The site on this target, a DUF2249 domain-containing protein from Pseudomonadota, posed a problem of mixed chemistry. Its helices and loops set methionine, leucine and proline beside acidic and basic side chains, so a binder had to cover nonpolar surface without stranding the neighboring charges.

Target sequence: MDRTLDVSALPAPEPMERILDALADLPPGDRLCVLHRREPYPLYDMLRRMGYRWEISSEDDRYRILISPVPKQQRPISRIRQQGVSRF

Starting binder, a nanobody (VHH): QVQLVESGGGLVQPGGSLRLSCAASGFTLSDAFASWVRQAPGEGFEWVSSISPSGKIYDGDSAKGRFTTSRDDAKNTLYLQMSNLQPEDTGVYYCATFNDSYSRDPSSSWGQGTQVTVSS

The two are predicted to dock like this:
Amino acid sequence: MDRTLDVSALPAPEPMERILDALADLPPGDRLCVLHRREPYPLYDMLRRMGYRWEISSEDDRYRILISPVPKQQRPISRIRQQGVSRF
Amino acid sequence: QVQLVESGGGLVQPGGSLRLSCAASGFTLSDAFASWVRQAPGEGFEWVSSISPSGKIYDGDSAKGRFTTSRDDAKNTLYLQMSNLQPEDTGVYYCATFNDSYSRDPSSSWGQGTQVTVSS
Repeated sequence: MDRTLDVSALPAPEPMERILDALADLPPGDRLCVLHRREPYPLYDMLRRMGYRWEISSEDDRYRILISPVPKQQRPISRIRQQGVSRF
Repeated sequence: QVQLVESGGGLVQPGGSLRLSCAASGFTLSDAFASWVRQAPGEGFEWVSSISPSGKIYDGDSAKGRFTTSRDDAKNTLYLQMSNLQPEDTGVYYCATFNDSYSRDPSSSWGQGTQVTVSS
């Protein structure tokens, strides 16, 4: 289920804080769709570190960023196989 | 000009505590999002926590219940109070910042890191 958050009218730093709050409350399996007035380059570094991926497009004079979690098996599978652990 | 310097790491026994500091210079820390990130030997980076300009704390799974992030605006310094440390917390701890500027400025700010070793 996609959840939409429109921060396009908010002044800095409110867009980033609202996005982080929404991600903290995001149910498993849901995605966050953010509408922003500019491309939020600082957000991308934070999303990567937090384990999220994103897709961005422009729509009218705004940017649409669709954020979803990166599946945890990407990292645990590689390290767990090397260490012989069978739990997943 | 922009600089982040971590300190406070060391060797500690399991169950022990440490307080890490990240002194910022060349910019006002409370204007930026600031994060603690760690790297265990041979591993990728793991996000520990972040603090927003307004002071809101965002904790990663490793921090919940054990680590407390705070910022002293008068000292322009970020802190990580760690308690009940375990061997899996061993690694180099970095602070990293970005401001909410809309520029593509590649000057990401990272410190040199401080080593935390939890070993019996």

Residues are numbered sequentially along each chain, not by an antibody scheme. All structures were modeled, and every verdict on binding was a prediction from the modeled interface, not a measurement. Each design applied substitutions to the baseline, the best binder up to that point.

## Design 1: positions 58 and 98

The binder's tyrosine 58 was changed to tryptophan and phenylalanine 98 to tyrosine. Tyr58, in CDR2, had covered target Leu20 and Asp21, hydrogen bonding to the latter; Phe98, in CDR3, had rested on target Met16, Pro42 and Met46.

The predicted effect was positive, and both substitutions entered the baseline. In a shifted pose, Trp58 kept the old contacts and added target Glu17, while Tyr98 met target Asp45, Met46 and Arg49, hydrogen bonding to the arginine. Rings bearing a polar group plausibly suited these partly charged helices, although neither substitution could be credited alone.

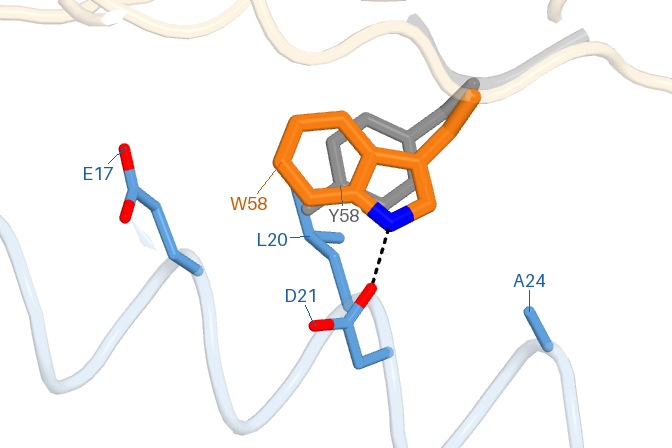
Binder tyrosine 58 to tryptophan beside target Glu17, Leu20, Asp21 and Ala24, with the old side chain gray, the new one orange and target residues blue. The close-ups each come from a single predicted structure, whose polar contacts are dashed; the text counts only contacts that most of the models share.

## Design 2: positions 56, 59 and 101

Lysine 56 became tyrosine, aspartate 59 glycine and serine 101 leucine. Only Lys56 had a steady partner, through a salt bridge to target Asp21.

This design was superior by the score and became the baseline. The pose moved again, placing Tyr56 against target Glu17 and Arg79 and Leu101 against target Pro13. The backbones of binder Gly59 and Ile57 hydrogen bonded to those of target Ser78 and Ile80. This strand-like pairing with the target's C-terminal loop, together with the added packing, probably outweighed the lost salt bridge.

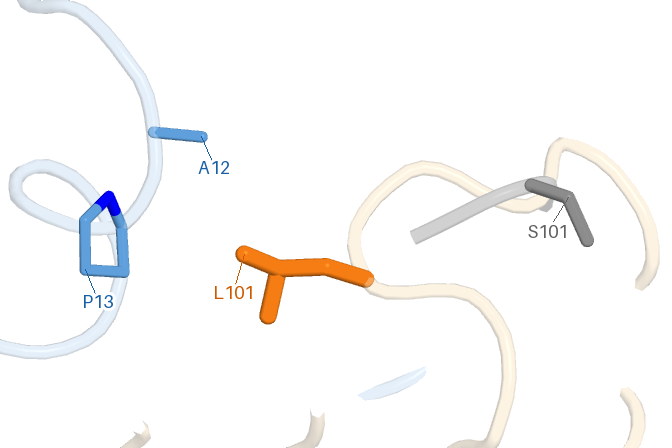
Binder serine 101 to leucine near target Ala12 and Pro13, with the designs superimposed.

## Design 3: positions 29 and 102

Substitutions of leucine 29 to phenylalanine and tyrosine 102 to asparagine followed. Leu29, in CDR1, had no steady target contact, whereas Tyr102 had leaned on target Ala12 and Arg38.

The result was expected to be a stronger binder, and both were carried forward. Asn102 hydrogen bonded to target His36, Arg38 and the backbone of Leu10. Binder Leu101 left target Pro13 for Pro15 and gained a backbone hydrogen bond to target His36. A compact amide may have let CDR3 seat more closely, though an indirect contribution from Phe29, still without steady contact, remained possible.

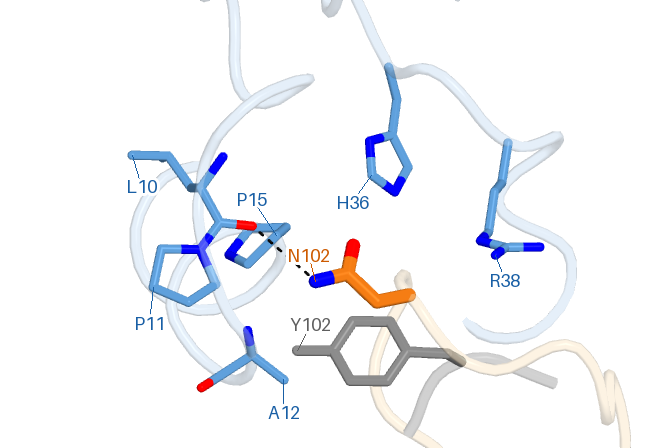
Binder tyrosine 102 to asparagine among target Leu10, Pro11, Ala12, Pro15, His36 and Arg38, with the designs superimposed.

## Design 4: positions 53 and 100

Proline 53, which lay against target Pro13, was changed to glutamate, and aspartate 100, against target Ala12, to isoleucine.

The pair was predicted to be severely damaging, and the baseline stood. No reliable binding mode emerged. Losing proline's rigidity or adding an acid near target Glu17 might have contributed.

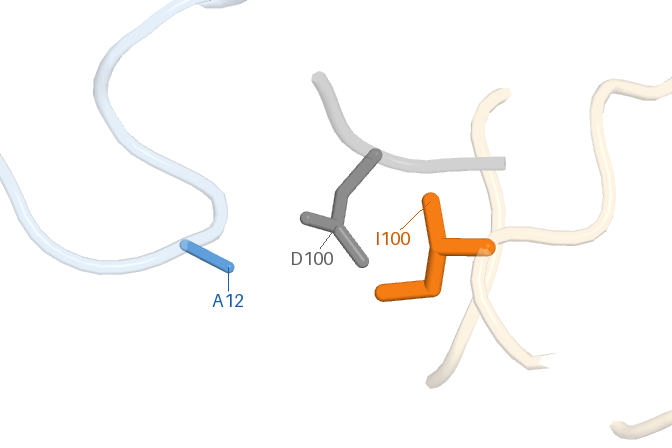
Binder aspartate 100 to isoleucine beside target Ala12, with the designs superimposed.

## Design 5: positions 53 and 101

Here proline 53 became tryptophan and leucine 101 methionine. Pro53 had touched target Pro13, and Leu101 had occupied a nonpolar patch of target Pro15, Met16, Pro40, Pro42 and Leu43.

Binding was computed to be far less favorable, so neither was kept. The complex could not be modeled with confidence. Both replacements were hydrophobic, suggesting that shape mattered as well as polarity.

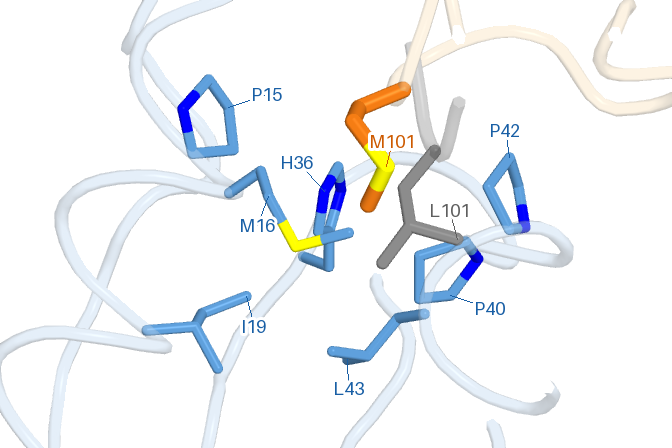
Binder leucine 101 to methionine among target Pro15, Met16, Ile19, His36, Pro40, Pro42 and Leu43.

## Design 6: positions 99 and 105

In CDR3, asparagine 99 was changed to glycine and aspartate 105 to glutamate. Both had grazed target Pro42, and Asn99 also target Met16.

These substitutions were predicted to be tolerated, with no clear gain, and the baseline was retained. Gly99 kept the faint contacts, while Glu105 had no steady partner. Neither original side chain appeared to contribute much.

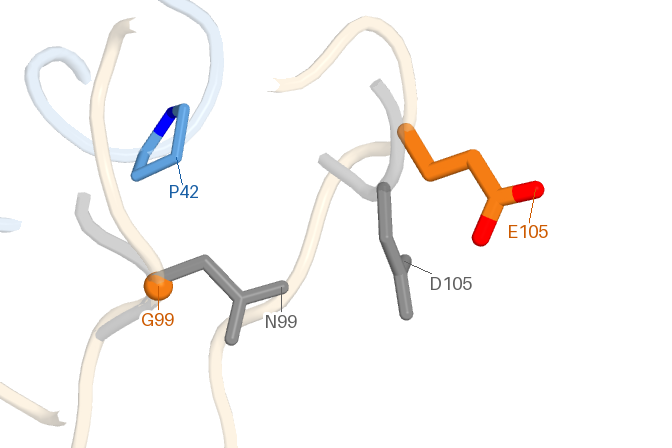
Binder asparagine 99 to glycine and aspartate 105 to glutamate near target Pro42.

## Design 7: positions 98, 101 and 102

Tyrosine 98 was changed to phenylalanine, leucine 101 to serine and asparagine 102 to aspartate. In the baseline, Tyr98 hydrogen bonded to target Asp45, Leu101 filled the nonpolar patch, and Asn102 bonded to target Leu10, His36 and Arg38.

The predicted effect was strongly negative, and the design was dropped. No dependable pose was found. It had given up a hydroxyl, a hydrophobic anchor and an amide donor at once, and their shares could not be separated.

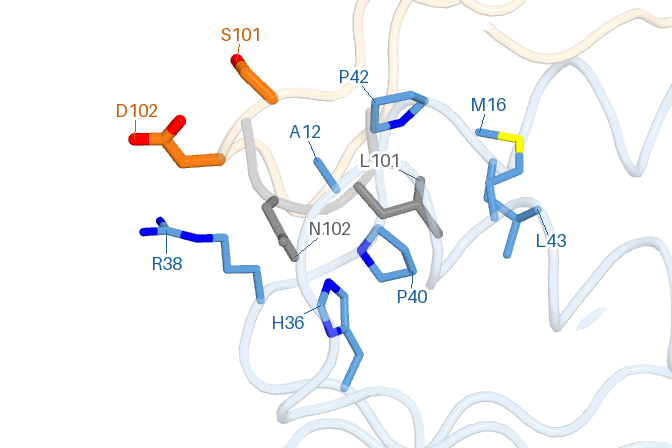
Binder leucine 101 to serine and asparagine 102 to aspartate near target Met16, His36, Arg38 and Pro42, with the designs superimposed.

## Design 8: positions 35, 53 and 56

Serine 35 became lysine, proline 53 aspartate and tyrosine 56 valine. Ser35 had brushed target Met46, Pro53 had met target Pro13, and Tyr56 had lain against target Glu17 and Arg79.

Far inferior by the score, this design was set aside. Its placement on the target was uncertain. Introducing charges beside two nonpolar target residues was one possible cause.

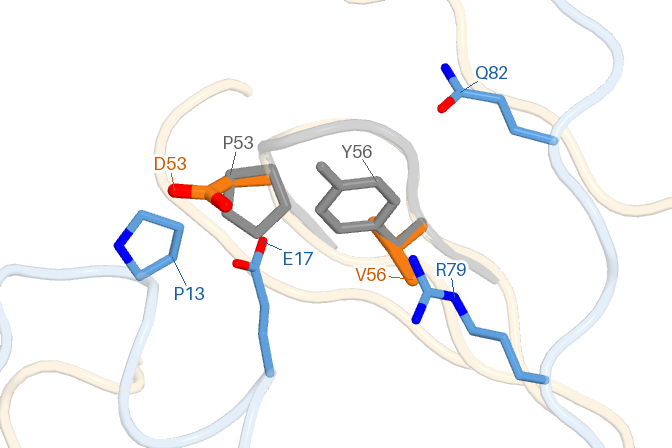
Binder tyrosine 56 to valine and proline 53 to aspartate near target Pro13, Glu17, Arg79 and Gln82, with the designs superimposed.

## Design 9: positions 56, 102 and 104

The substitutions were tyrosine 56 to glutamine, asparagine 102 to glycine and arginine 104 to asparagine. Tyr56 had spanned target Glu17 and Arg79, Asn102 had bonded around target His36, and Arg104 had touched target Arg38 despite their like charges.

A weaker binder was expected, leaving the baseline in place. Gln56 hydrogen bonded to both of the tyrosine's partners, but Gly102 and Asn104 made no steady contact, and binder Leu101 lost target Pro15, Met16 and His36. Loosening CDR3 apparently cost more than the new bonds and relieved repulsion returned.

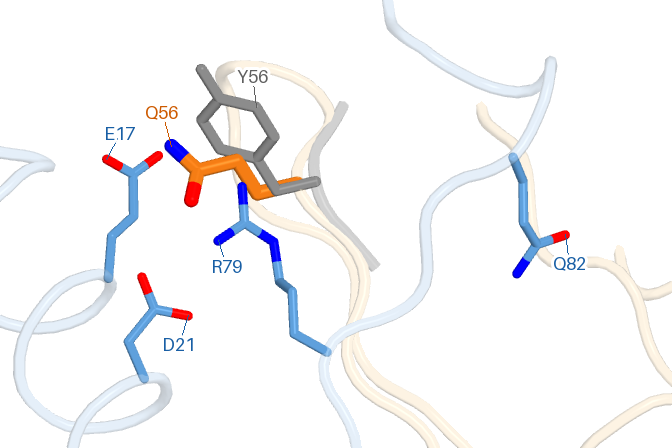
Binder tyrosine 56 to glutamine near target Glu17, Asp21, Arg79 and Gln82.

## Design 10: positions 56 and 103

Tyrosine 56, against target Glu17 and Arg79, was changed to valine, and serine 103, only just reaching target Arg38, to tryptophan.

The combination was computed to be unfavorable and was not adopted. Val56 scarcely reached Glu17. Trp103 settled on Arg38, but binder Leu101 again lost target Pro15, Met16 and His36, perhaps because the bulky indole displaced the loop.

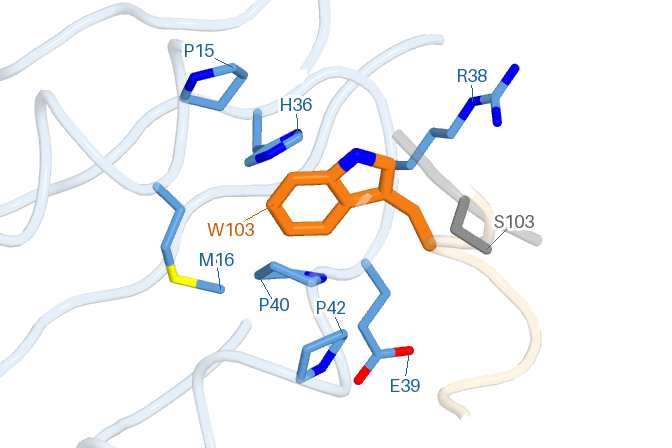
Binder serine 103 to tryptophan near target Pro15, Met16, His36, Arg38 and Pro42.

## Design 11: positions 58 and 102

Tryptophan 58 became phenylalanine and asparagine 102 aspartate. Trp58 had covered target Glu17, Leu20, Asp21 and Arg79 and hydrogen bonded to Asp21; Asn102 had bonded to target Leu10, His36 and Arg38.

The predicted effect was large and negative, and the baseline held. In a shifted pose, Phe58 lacked both the Asp21 bond and the Arg79 contact. Asp102 formed a salt bridge to target Arg37 but lost Leu10 and His36. The ion pair seemingly could not make up for the missing hydrogen bond donors.

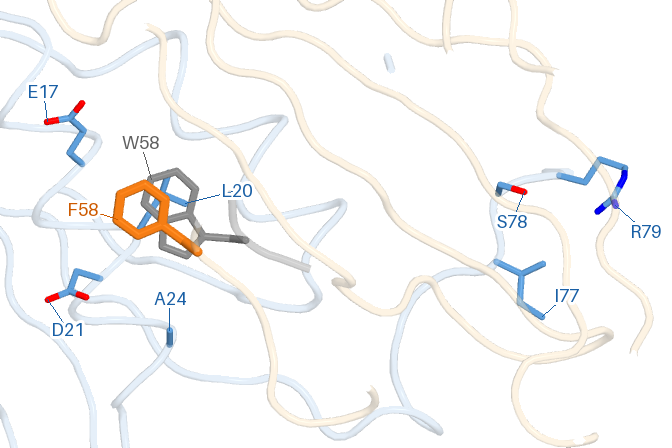
Binder tryptophan 58 to phenylalanine near target Glu17, Leu20, Asp21, Ile77 and Arg79.

## Design 12: positions 98 and 104

Tyrosine 98 was changed to valine and arginine 104 to lysine. Tyr98 had lain on target Pro42, Asp45 and Met46, bonding to Asp45, and Arg104 on target Arg38.

This design was much inferior by the score and was discarded. The pose shifted: Val98 kept the same neighbors without the hydrogen bond, and Lys104 merely skimmed target Tyr41. Both the hydroxyl and arginine's flat packing surface may have been missed.

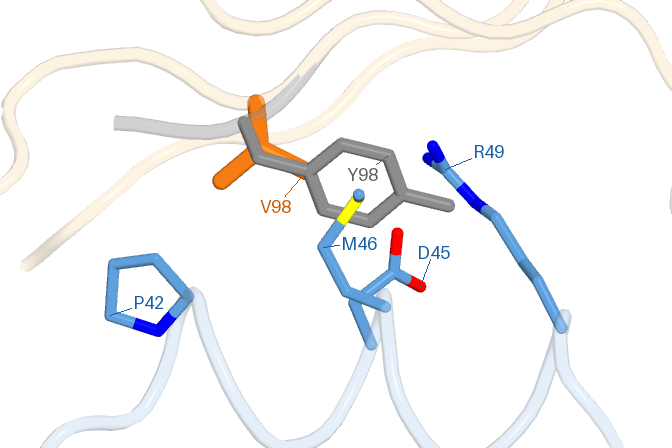
Binder tyrosine 98 to valine beside target Pro42, Asp45, Met46 and Arg49.

## Design 13: positions 35 and 58

Serine 35, lightly touching target Met46, became threonine, and tryptophan 58, bonded to target Asp21, became leucine.

A much weaker binder was expected, and neither substitution was retained. Thr35 had no steady contact, and Leu58 still covered target Glu17, Leu20 and Asp21 but formed no hydrogen bond. As the pose moved, binder Trp47 left target Arg49 and Ile77 for Leu20, Leu23 and Ala24. The indole at 58 had probably helped to orient the whole binder.

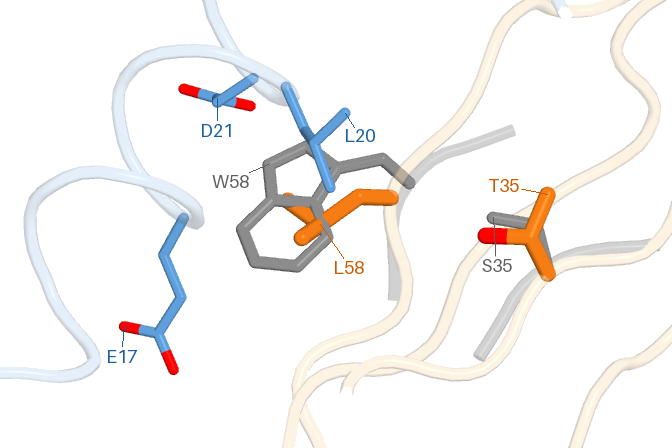
Binder tryptophan 58 to leucine and serine 35 to threonine, with target Glu17, Leu20 and Asp21 drawn and the designs superimposed.

## Design 14: positions 57 and 58

Isoleucine 57 was changed to leucine and tryptophan 58 to phenylalanine. Ile57 had engaged target Ile80 through packing and a backbone bond, while Trp58 had linked target Asp21 and Arg79.

These were predicted to be highly damaging, and the baseline remained. The pose shifted, Leu57 lost steady contact, Phe58 made no hydrogen bond, and binder Tyr56 left target Arg79. As in designs 11 and 13, replacing the tryptophan coincided with a looser hold on the C-terminal loop, suggesting a shared cause.

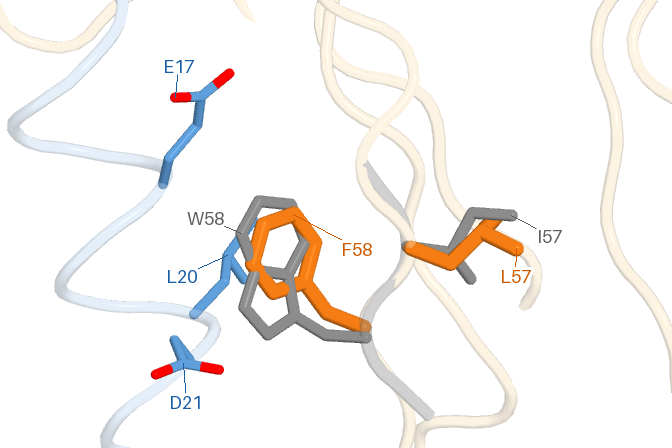
Binder tryptophan 58 to phenylalanine and isoleucine 57 to leucine near target Glu17, Leu20 and Asp21, with the designs superimposed.

## Design 15: positions 35 and 108

Serine 35 and serine 108 each became leucine. They had made only glancing contact with target Met46 and Asp45, respectively.

The pair was computed to be very unfavorable and was rejected. No credible pose resulted, which such slight contacts did not explain, although crowding was conceivable.

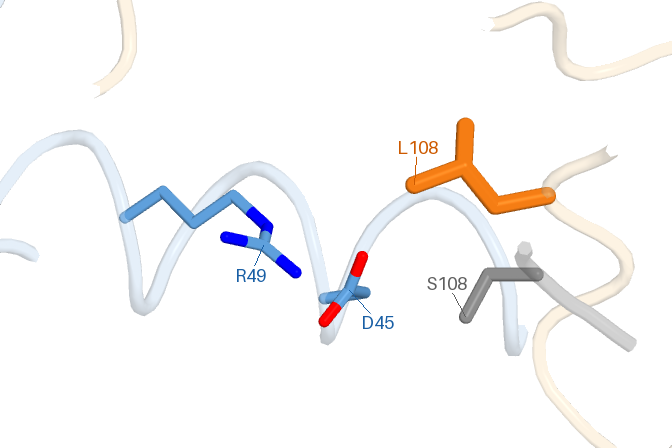
Binder serine 108 to leucine near target Asp45 and Arg49.

## Design 16: positions 99 and 106

Asparagine 99, grazing target Met16 and Pro42, was changed to glutamate, and proline 106, resting on target Tyr41, to phenylalanine.

The score placed this design far below the baseline, which stayed. The binding mode was unresolved. Since glycine had been tolerated at 99, a charge beside nonpolar surface or the loss of proline's constraint seemed likelier causes than the missing amide.

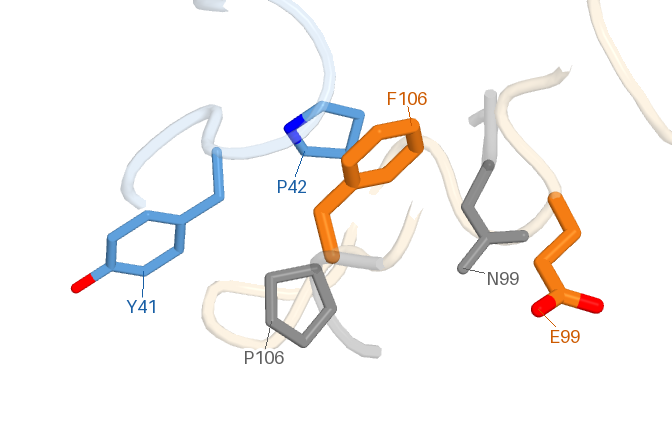
Binder proline 106 to phenylalanine and asparagine 99 to glutamate near target Tyr41 and Pro42, with the designs superimposed.

## Design 17: positions 54 and 100

Serine 54 became tryptophan and aspartate 100 glycine. Ser54 had hydrogen bonded to target Glu17, and Asp100 had touched target Ala12.

The predicted effect was sharply negative, and the baseline was unchanged. Modeling yielded no trustworthy complex. Trading a small hydroxyl for a large ring may have disturbed recognition of Glu17, and glycine may have loosened CDR3.

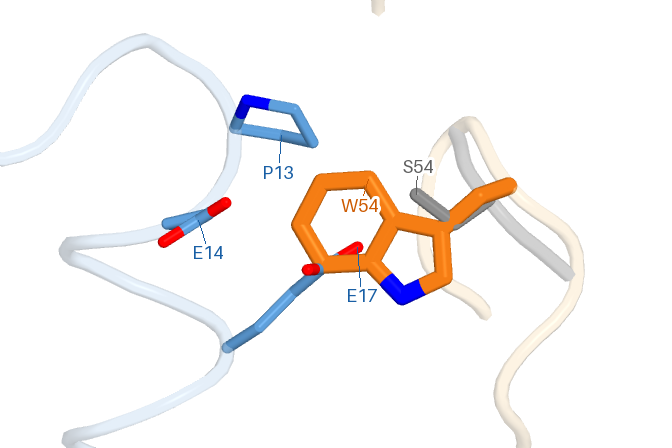
Binder serine 54 to tryptophan near target Pro13, Glu14 and Glu17, with the designs superimposed.

## Design 18: positions 58 and 100

Tryptophan 58 was changed to tyrosine and aspartate 100 to valine. Trp58 had reached from target Glu17, Leu20 and Asp21 to Arg79, and Asp100 had met target Ala12.

Binding was expected to be far weaker, and the design was not kept. In a different pose, Val100 lay on target Pro13 and Met16, while Tyr58 missed Arg79 and lacked the Asp21 hydrogen bond it had made in the starting binder. A donor alone thus seemed insufficient, although the valine could also have moved the binder.

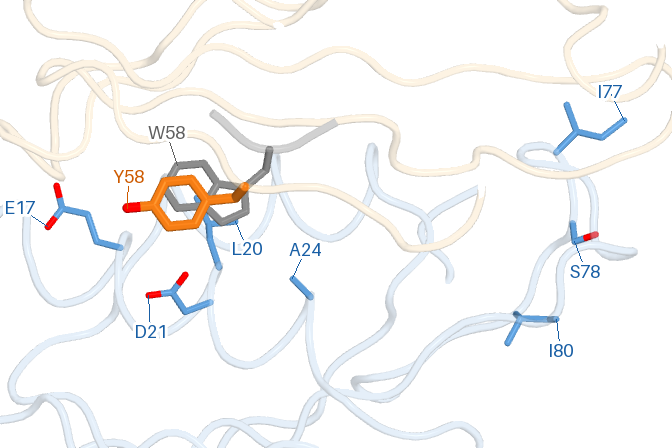
Binder tryptophan 58 to tyrosine near target Glu17, Leu20, Asp21, Ile77 and Ile80.

## What the target favored

The best binder was design 3, far superior to the start by the score and with a confidently modeled interface. It carried Phe29, Tyr56, Trp58, Gly59, Tyr98, Leu101 and Asn102.

Final sequence: QVQLVESGGGLVQPGGSLRLSCAASGFTFSDAFASWVRQAPGEGFEWVSSISPSGYIWGGDSAKGRFTTSRDDAKNTLYLQMSNLQPEDTGVYYCATYNDLNSRDPSSSWGQGTQVTVSS

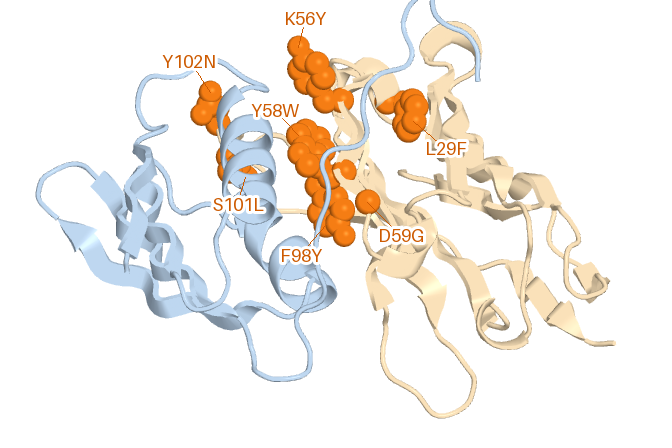
The final complex, with the target pale blue, the binder pale orange and side chains that differ from the start as orange spheres.

In CDR2, the predictions favored tryptophan at 58, covering target Leu20 while bonding to Asp21, and tyrosine at 56 against target Glu17 and Arg79. Binder Ser52 and Ser54 supplied small hydroxyls to target Glu17, and Ile57 and Gly59 paired with the backbone of the target's C-terminal loop. In CDR3, they favored tyrosine at 98 for target Asp45 and Met46, leucine at 101 for the proline-rich nonpolar patch, and a neutral amide at 102 for target Leu10 and His36. Framework Trp47 and Trp110 packed against target Arg49.

The predictions argued against smaller residues at 58, aspartate or glycine at 102, larger residues at 35, and replacement of Pro53 or Asp100, although each was tested only alongside other substitutions. Overall, they favored nonpolar packing joined to well-placed hydrogen bonds, and disfavored new contacts that came at the expense of Leu101's seat or the hold on the target's C-terminal loop.